# Side-chain swaps in a minibinder against YceD

The target is large ribosomal RNA subunit accumulation protein YceD.

Target sequence: MSSRLPENVDPRRLATQGAAYSGTVDLAKLGRLSEALLDATGQAEFSIEFYRDNRNRARIKGLVKADLVLECQRCLGAMIYPVDAGLDLAVVKVPEEADTLPESCDPVWVEEDTLRLLDLVEDELILAIPQVPRHEEHACSIDWNNPADEVQDEQEDDLSDKPNPFAVLAGLKSDK

Starting binder sequence: SLHAYAYRLFERYERRLGRRFYTRLAIAASRGELTEEVRLEIIRDYFEELRRFREMFDRIVAKLQ

Modelled complex:
Amino acid sequence: MSSRLPENVDPRRLATQGAAYSGTVDLAKLGRLSEALLDATGQAEFSIEFYRDNRNRARIKGLVKADLVLECQRCLGAMIYPVDAGLDLAVVKVPEEADTLPESCDPVWVEEDTLRLLDLVEDELILAIPQVPRHEEHACSIDWNNPADEVQDEQEDDLSDKPNPFAVLAGLKSDK
Amino acid sequence: SLHAYAYRLFERYERRLGRRFYTRLAIAASRGELTEEVRLEIIRDYFEELRRFREMFDRIVAKLQ
Repeated sequence: MSSRLPENVDPRRLATQGAAYSGTVDLAKLGRLSEALLDATGQAEFSIEFYRDNRNRARIKGLVKADLVLECQRCLGAMIYPVDAGLDLAVVKVPEEADTLPESCDPVWVEEDTLRLLDLVEDELILAIPQVPRHEEHACSIDWNNPADEVQDEQEDDLSDKPNPFAVLAGLKSDK
Repeated sequence: SLHAYAYRLFERYERRLGRRFYTRLAIAASRGELTEEVRLEIIRDYFEELRRFREMFDRIVAKLQ
């Protein structure tokens, strides 16, 4: 919702100036990321700083935080995946420049000295998505969209099926 | 180009996944648990994660066109 964030910037000029930006952005406005989410509800928080390192390279560092809604691959229900990612980038023009970067630093290719600032935020979130998302152990045990299971022990001897008729009754209460 | 930018993001993912892959192998080896079956499982998981990311990324790129 920040109203002061420039959309396109010259990262090398900003690095010389030591510019810094912070704010939030609706996840729904991040089109690439939204394709990978179950639901694009919520916002990303970010802080980004441009600077020159000791070799005078244009560098970008920062933090990105968001709660991503993903589909659990165990139960197929919605899950919240918290992201708290650091970014550590170097602006490069040719592949050879990337070969000299510290191991923790990712290159970012910038054509015509123009970079969409929110692409940096969106890229880090896309990179953070686990490809087999699952709830933590035992967090799938109760369907959050189903009535609570108040089991009257009905002596179903040989049944391991999911008995569904009694779970439909939304009026049943359970202990919490 | 747009495709060059998109390809570079995929390369960043590969680097990160590769580090996790080698860390997993090293831990198993240090514990004496790196049997041939475990090694093949770790390799299979690595390529499956890479494939899933590539599919997701291809969907994103197609939408941008």

All structures here are modeled, and every effect on binding is a prediction drawn from them rather than a measurement.

## Along the binder's first helix

Round 1 makes Y5W, and predicted target affinity is higher than the starting design's. The tyrosine lies against target D123 and hydrogen-bonds to it. Tryptophan keeps that bond and reaches target R32 and I126, while binder L2 also meets R32. The larger ring probably helps by covering more surface while still offering a hydrogen-bond donor. This variant becomes the incumbent, the design on which further swaps are made.

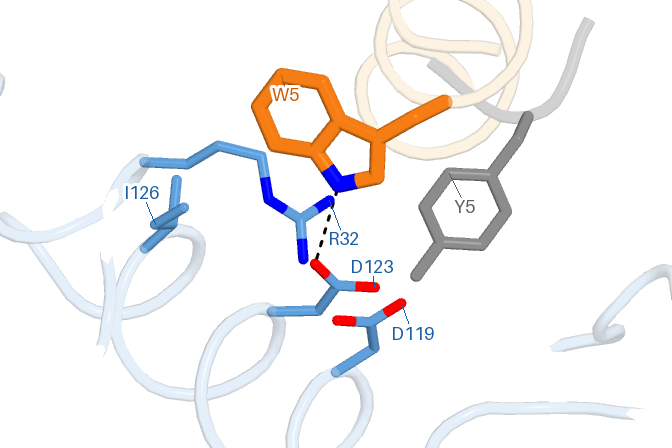
Y5W beside target R32, D119, D123 and I126, with the old side chain gray, the new one orange and target residues blue. In every panel, a dashed line is a polar contact in that particular model; the text follows the consensus of the predictions, so the two can differ.

Taken alone, the Y7D variant of round 2 may well bind as tightly as the incumbent, by prediction. Neither side chain holds a lasting contact with the target, which may explain why so sharp a change in chemistry is tolerated. The swap is not kept.

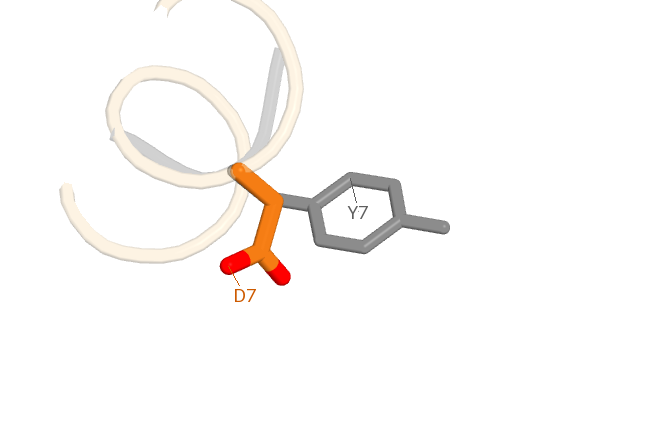
Y7D, with the old binder overlaid on the new pose and no target residue near enough to draw.

Where L9V, R16H and R52Q are made together in round 3, modeled affinity falls steeply. The shorter valine retains target D123 and L127 but loses I126. Histidine hydrogen-bonds to target D106, whereas R16 forms salt bridges with D106 and E124 and rests on L127. Glutamine keeps target Q131 but loses V132. Reduced packing and charge pairing may both contribute, and the incumbent stays.

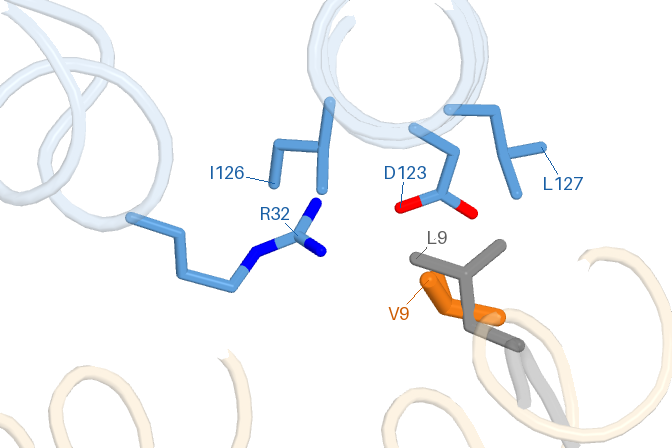
L9V with target R32, D123, I126 and L127.

For the R16P variant of round 4, we'd expect binding to be far weaker than the incumbent's. Proline gives up the arginine's hold on target D106, E124 and L127. The binder also shifts, and its W5 loses target I126 and the hydrogen bond to D123. Proline is uncharged and tends to disrupt helices, so either property could be responsible. R16 is retained.

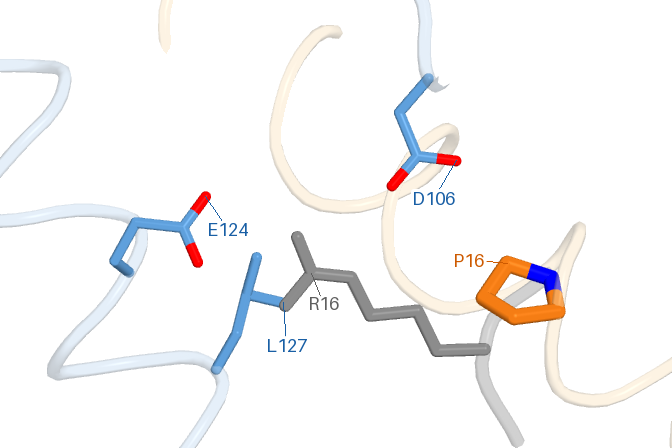
R16P with target D106, E124 and L127.

## The C-terminal end of the second helix

Round 5 makes M56S, and predicted affinity is far lower than the incumbent's. Methionine sits against target A36, while serine only grazes Q131. Binder F53 also loses target I126, and binder L2 and I60 lose target R32. A small polar group seems unable to support the packing around this site, and the swap is dropped.

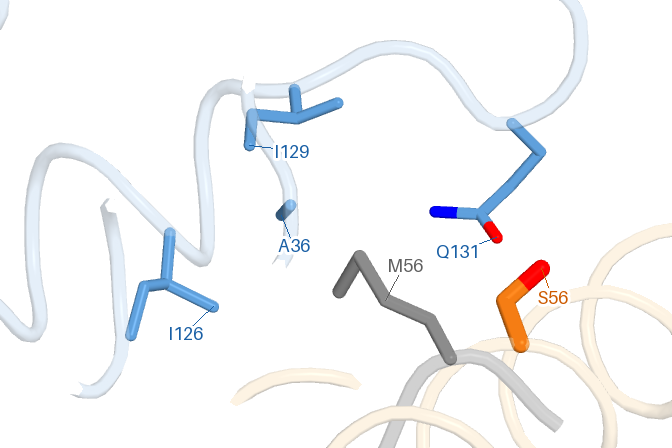
M56S with target A36, I126, I129 and Q131.

On its own, the L64G variant of round 6 is predicted to bind less tightly than the incumbent. Leucine lies along target R32 and E35, and glycine has no side chain to replace it. That loss, perhaps with glycine's poor helix propensity, appears to outweigh gains elsewhere, including a backbone hydrogen bond between binder F53 and target Q131. L64 stays.

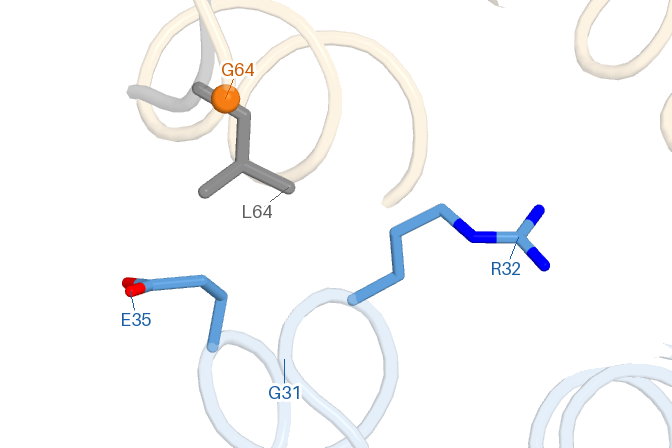
L64G with target G31, R32 and E35.

## Contact and outlying positions on both helices

Where Y7D, L17A and K63R are combined in round 7, computed affinity climbs. Binder positions 7 and 17 have no stable target contact before or after. At position 63, arginine stays against target E35 but trades lysine's salt bridge for a hydrogen bond to the E35 backbone. Binder R15, M56 and I60 gain contacts with target P102, I129 and E35, respectively. Y7D alone is neutral in round 2, but the other swaps are not isolated, so the gain belongs to the set. All three enter the new incumbent.

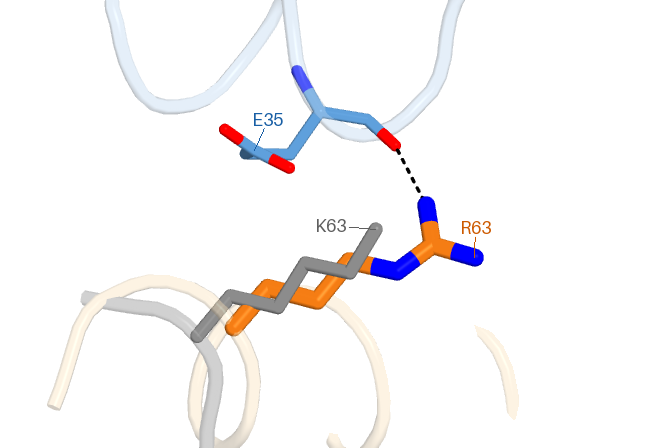
K63R with target E35.

For the E41A variant of round 8, we'd expect binding on par with the incumbent's. Neither residue engages the target steadily, so this charge seems dispensable. Binder R15 loses its hydrogen bond to the backbone of target P102 at no evident cost. The incumbent is unchanged.

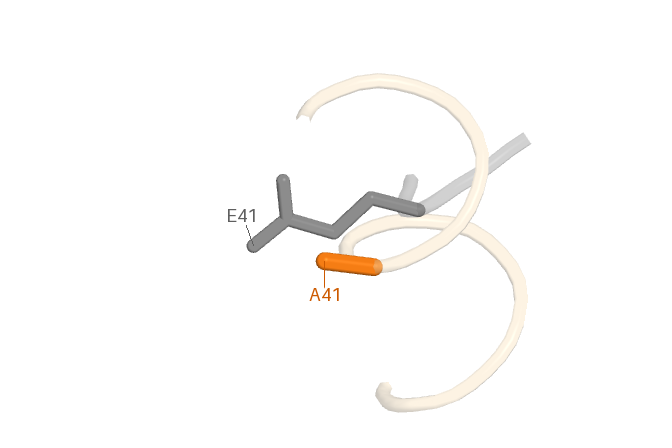
E41A, with no target residue near enough to draw.

Round 9 combines W5R, R8Y and R52E, and predicted affinity is far lower than the incumbent's. R5 forms salt bridges with target D119 and D123, but gives up tryptophan's packing on R32 and I126 and brings a positive charge near R32. Y8 keeps target W109 and adds V108 and a hydrogen bond to the P107 backbone, while E52 loses target V132. Repulsion and lost packing plausibly outweigh the new polar contacts, though no single swap can be blamed. None is kept.

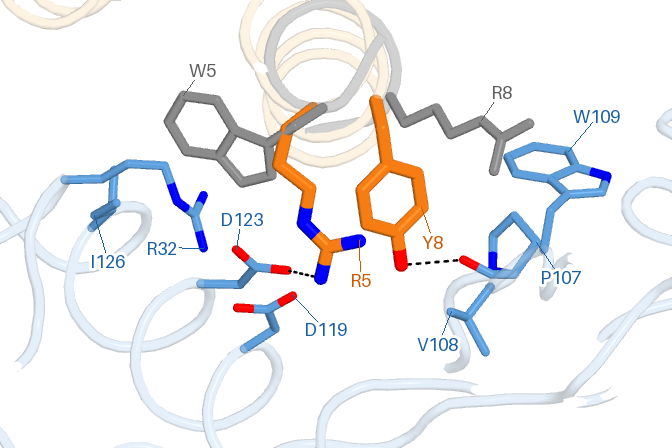
W5R and R8Y with target R32, P107, V108, W109, D119, D123 and I126.

Taken alone, the F57L variant of round 10 may well bind more tightly than the incumbent, according to the prediction. Phenylalanine rests on target I126, whereas leucine only brushes it, and binder R15 loses its bond to the backbone of target P102. These contacts do not explain the gain. F57L joins the incumbent.

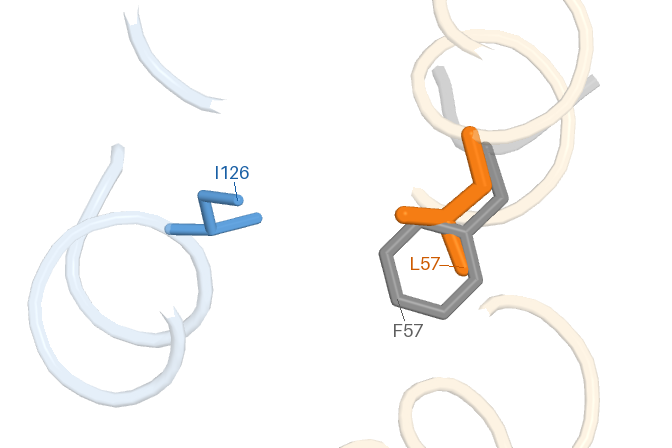
F57L with target I126.

Where W5K, R16N and R19Q are made in round 11, modeled affinity drops sharply. The binder shifts, and none of the new side chains finds a lasting partner. Position 5 loses target R32, D123 and I126, position 16 loses target D106, E124 and L127, and position 19 loses target E103. Removing aromatic packing and salt bridges together probably leaves the first helix poorly anchored. The incumbent stands.

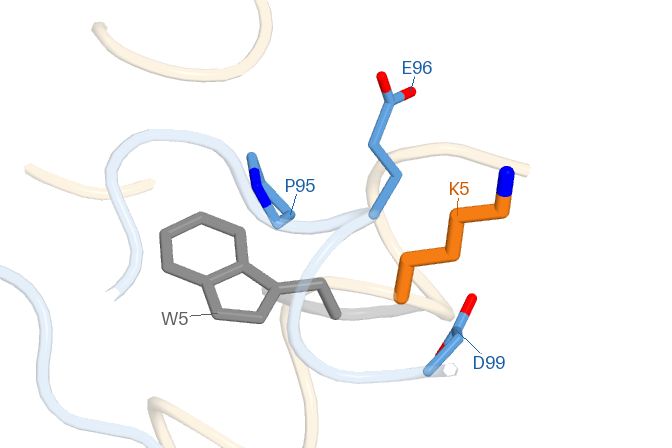
W5K with target P95, E96 and D99, the old binder overlaid on the new pose.

For the I60K variant of round 12, we'd expect weaker binding than the incumbent's. Like isoleucine, lysine touches target R32 and E35, and it adds a salt bridge to E35 and a hydrogen bond to the R32 backbone. However, the pose moves, separating binder F53 from target I126 and L127 and binder R52 from target V132. The polar gains seem not to repay the lost nonpolar packing, and I60 stays.

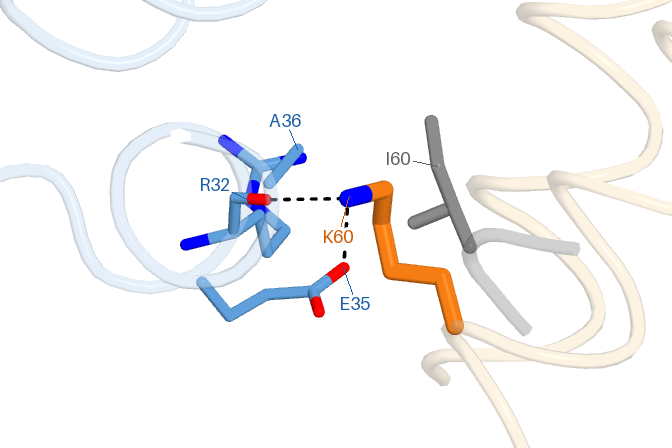
I60K with target R32, E35 and A36.

## Target loops and the helix around L127

Round 13 makes R19H, and predicted affinity is similar to the incumbent's. Arginine lies against target E103 and hydrogen-bonds to its backbone. Histidine also touches and hydrogen-bonds to E103, which suggests that a full positive charge is unnecessary here. The swap is not carried forward.

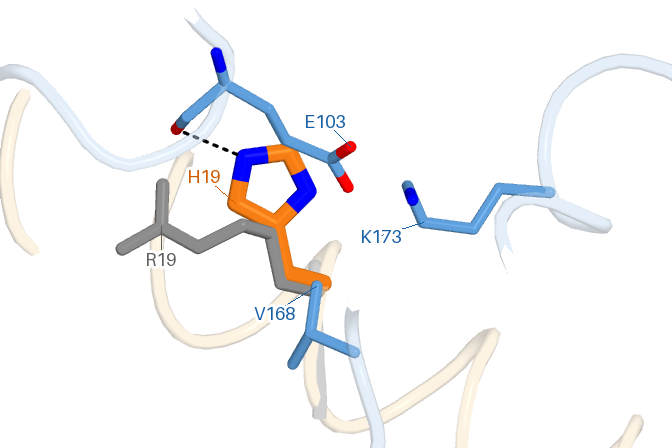
R19H with target E103, V168 and K173, the old binder overlaid on the new pose.

Taken together, R8M, L9F and R52N in round 14 give a variant expected to bind far less tightly than the incumbent. M8 keeps target W109, and F9 keeps target D123, I126 and L127. N52 hydrogen-bonds to the backbone of target Q131 but loses V132. Nearby, binder W5 loses target I126 and its bond to D123, and binder L2 loses target R32. The bulkier F9 may displace W5, one helical turn away, but the combination cannot establish this. All three swaps are discarded.

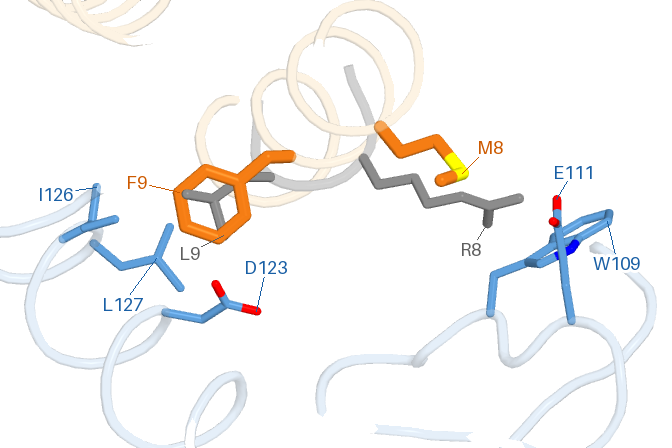
L9F and R8M with target W109, E111, D123, I126 and L127.

Where Y13F is made in round 15, computed affinity is preserved. Both rings lean on target L127, so the tyrosine hydroxyl appears to add little. The incumbent keeps Y13.

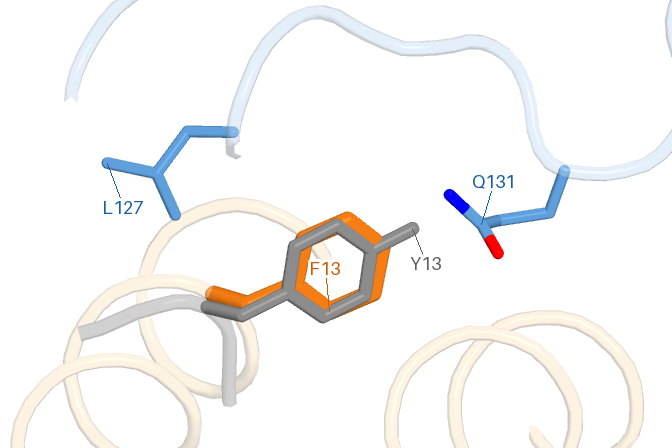
Y13F with target L127 and Q131.

For the R52T variant of round 16, we'd expect binding to match the incumbent's. Threonine stays against target Q131 and hydrogen-bonds to it, but loses arginine's contact with V132. Losing V132 is therefore unlikely by itself to explain rounds 3, 9 and 14. The incumbent keeps R52.

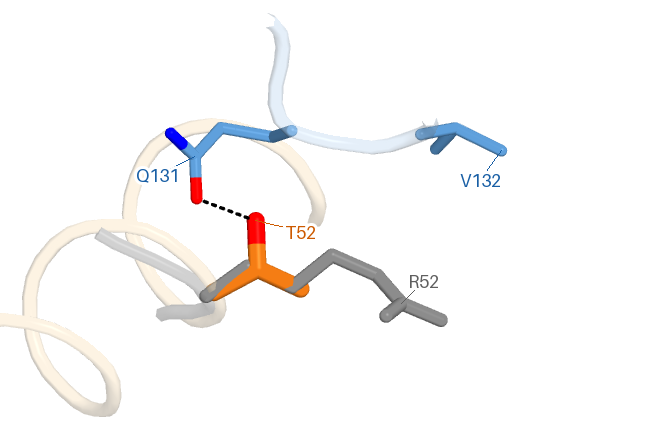
R52T with target Q131 and V132.

## The interface as a whole

The best design is the round 10 variant, which carries Y5W, Y7D, L17A, F57L and K63R. It is predicted to bind far better than the start, and its interface is modeled with confidence.

Final binder sequence: SLHAWADRLFERYERRAGRRFYTRLAIAASRGELTEEVRLEIIRDYFEELRRFREMLDRIVARLQ

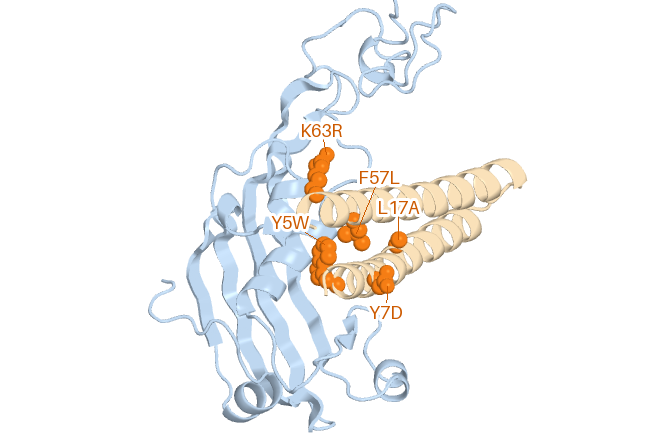
The final complex, with the target pale blue, the binder pale orange and side chains that differ from the start as orange spheres.

On the binder's first helix, the predictions favor tryptophan at position 5, spanning target R32, D123 and I126, with leucine beside it at position 9. Binder R12 and R16 complement the acidic target D106 and E124, although R12 is never varied. Either tyrosine or phenylalanine at position 13 serves to cover target L127.

On the second helix, they favor nonpolar side chains: M56 against target A36 and I129, and I60 and L64 along target R32 and E35. Binder F53, also unvaried, covers target I126, L127 and Q131. Leucine is preferred to phenylalanine at position 57, while arginine at 63 has support only as part of a combination. Binder positions 7, 19, 41 and 52 each tolerate the single swap tried.

The predictions argue against proline at binder position 16, serine at 56, lysine at 60 and glycine at 64. Positive charge at 5, a smaller or bulkier residue at 9 and shorter polar residues at 16 also look unfavorable, though these appear only in combinations. Across the series, added salt bridges and hydrogen bonds do not raise predicted affinity when the packing around target I126 is given up.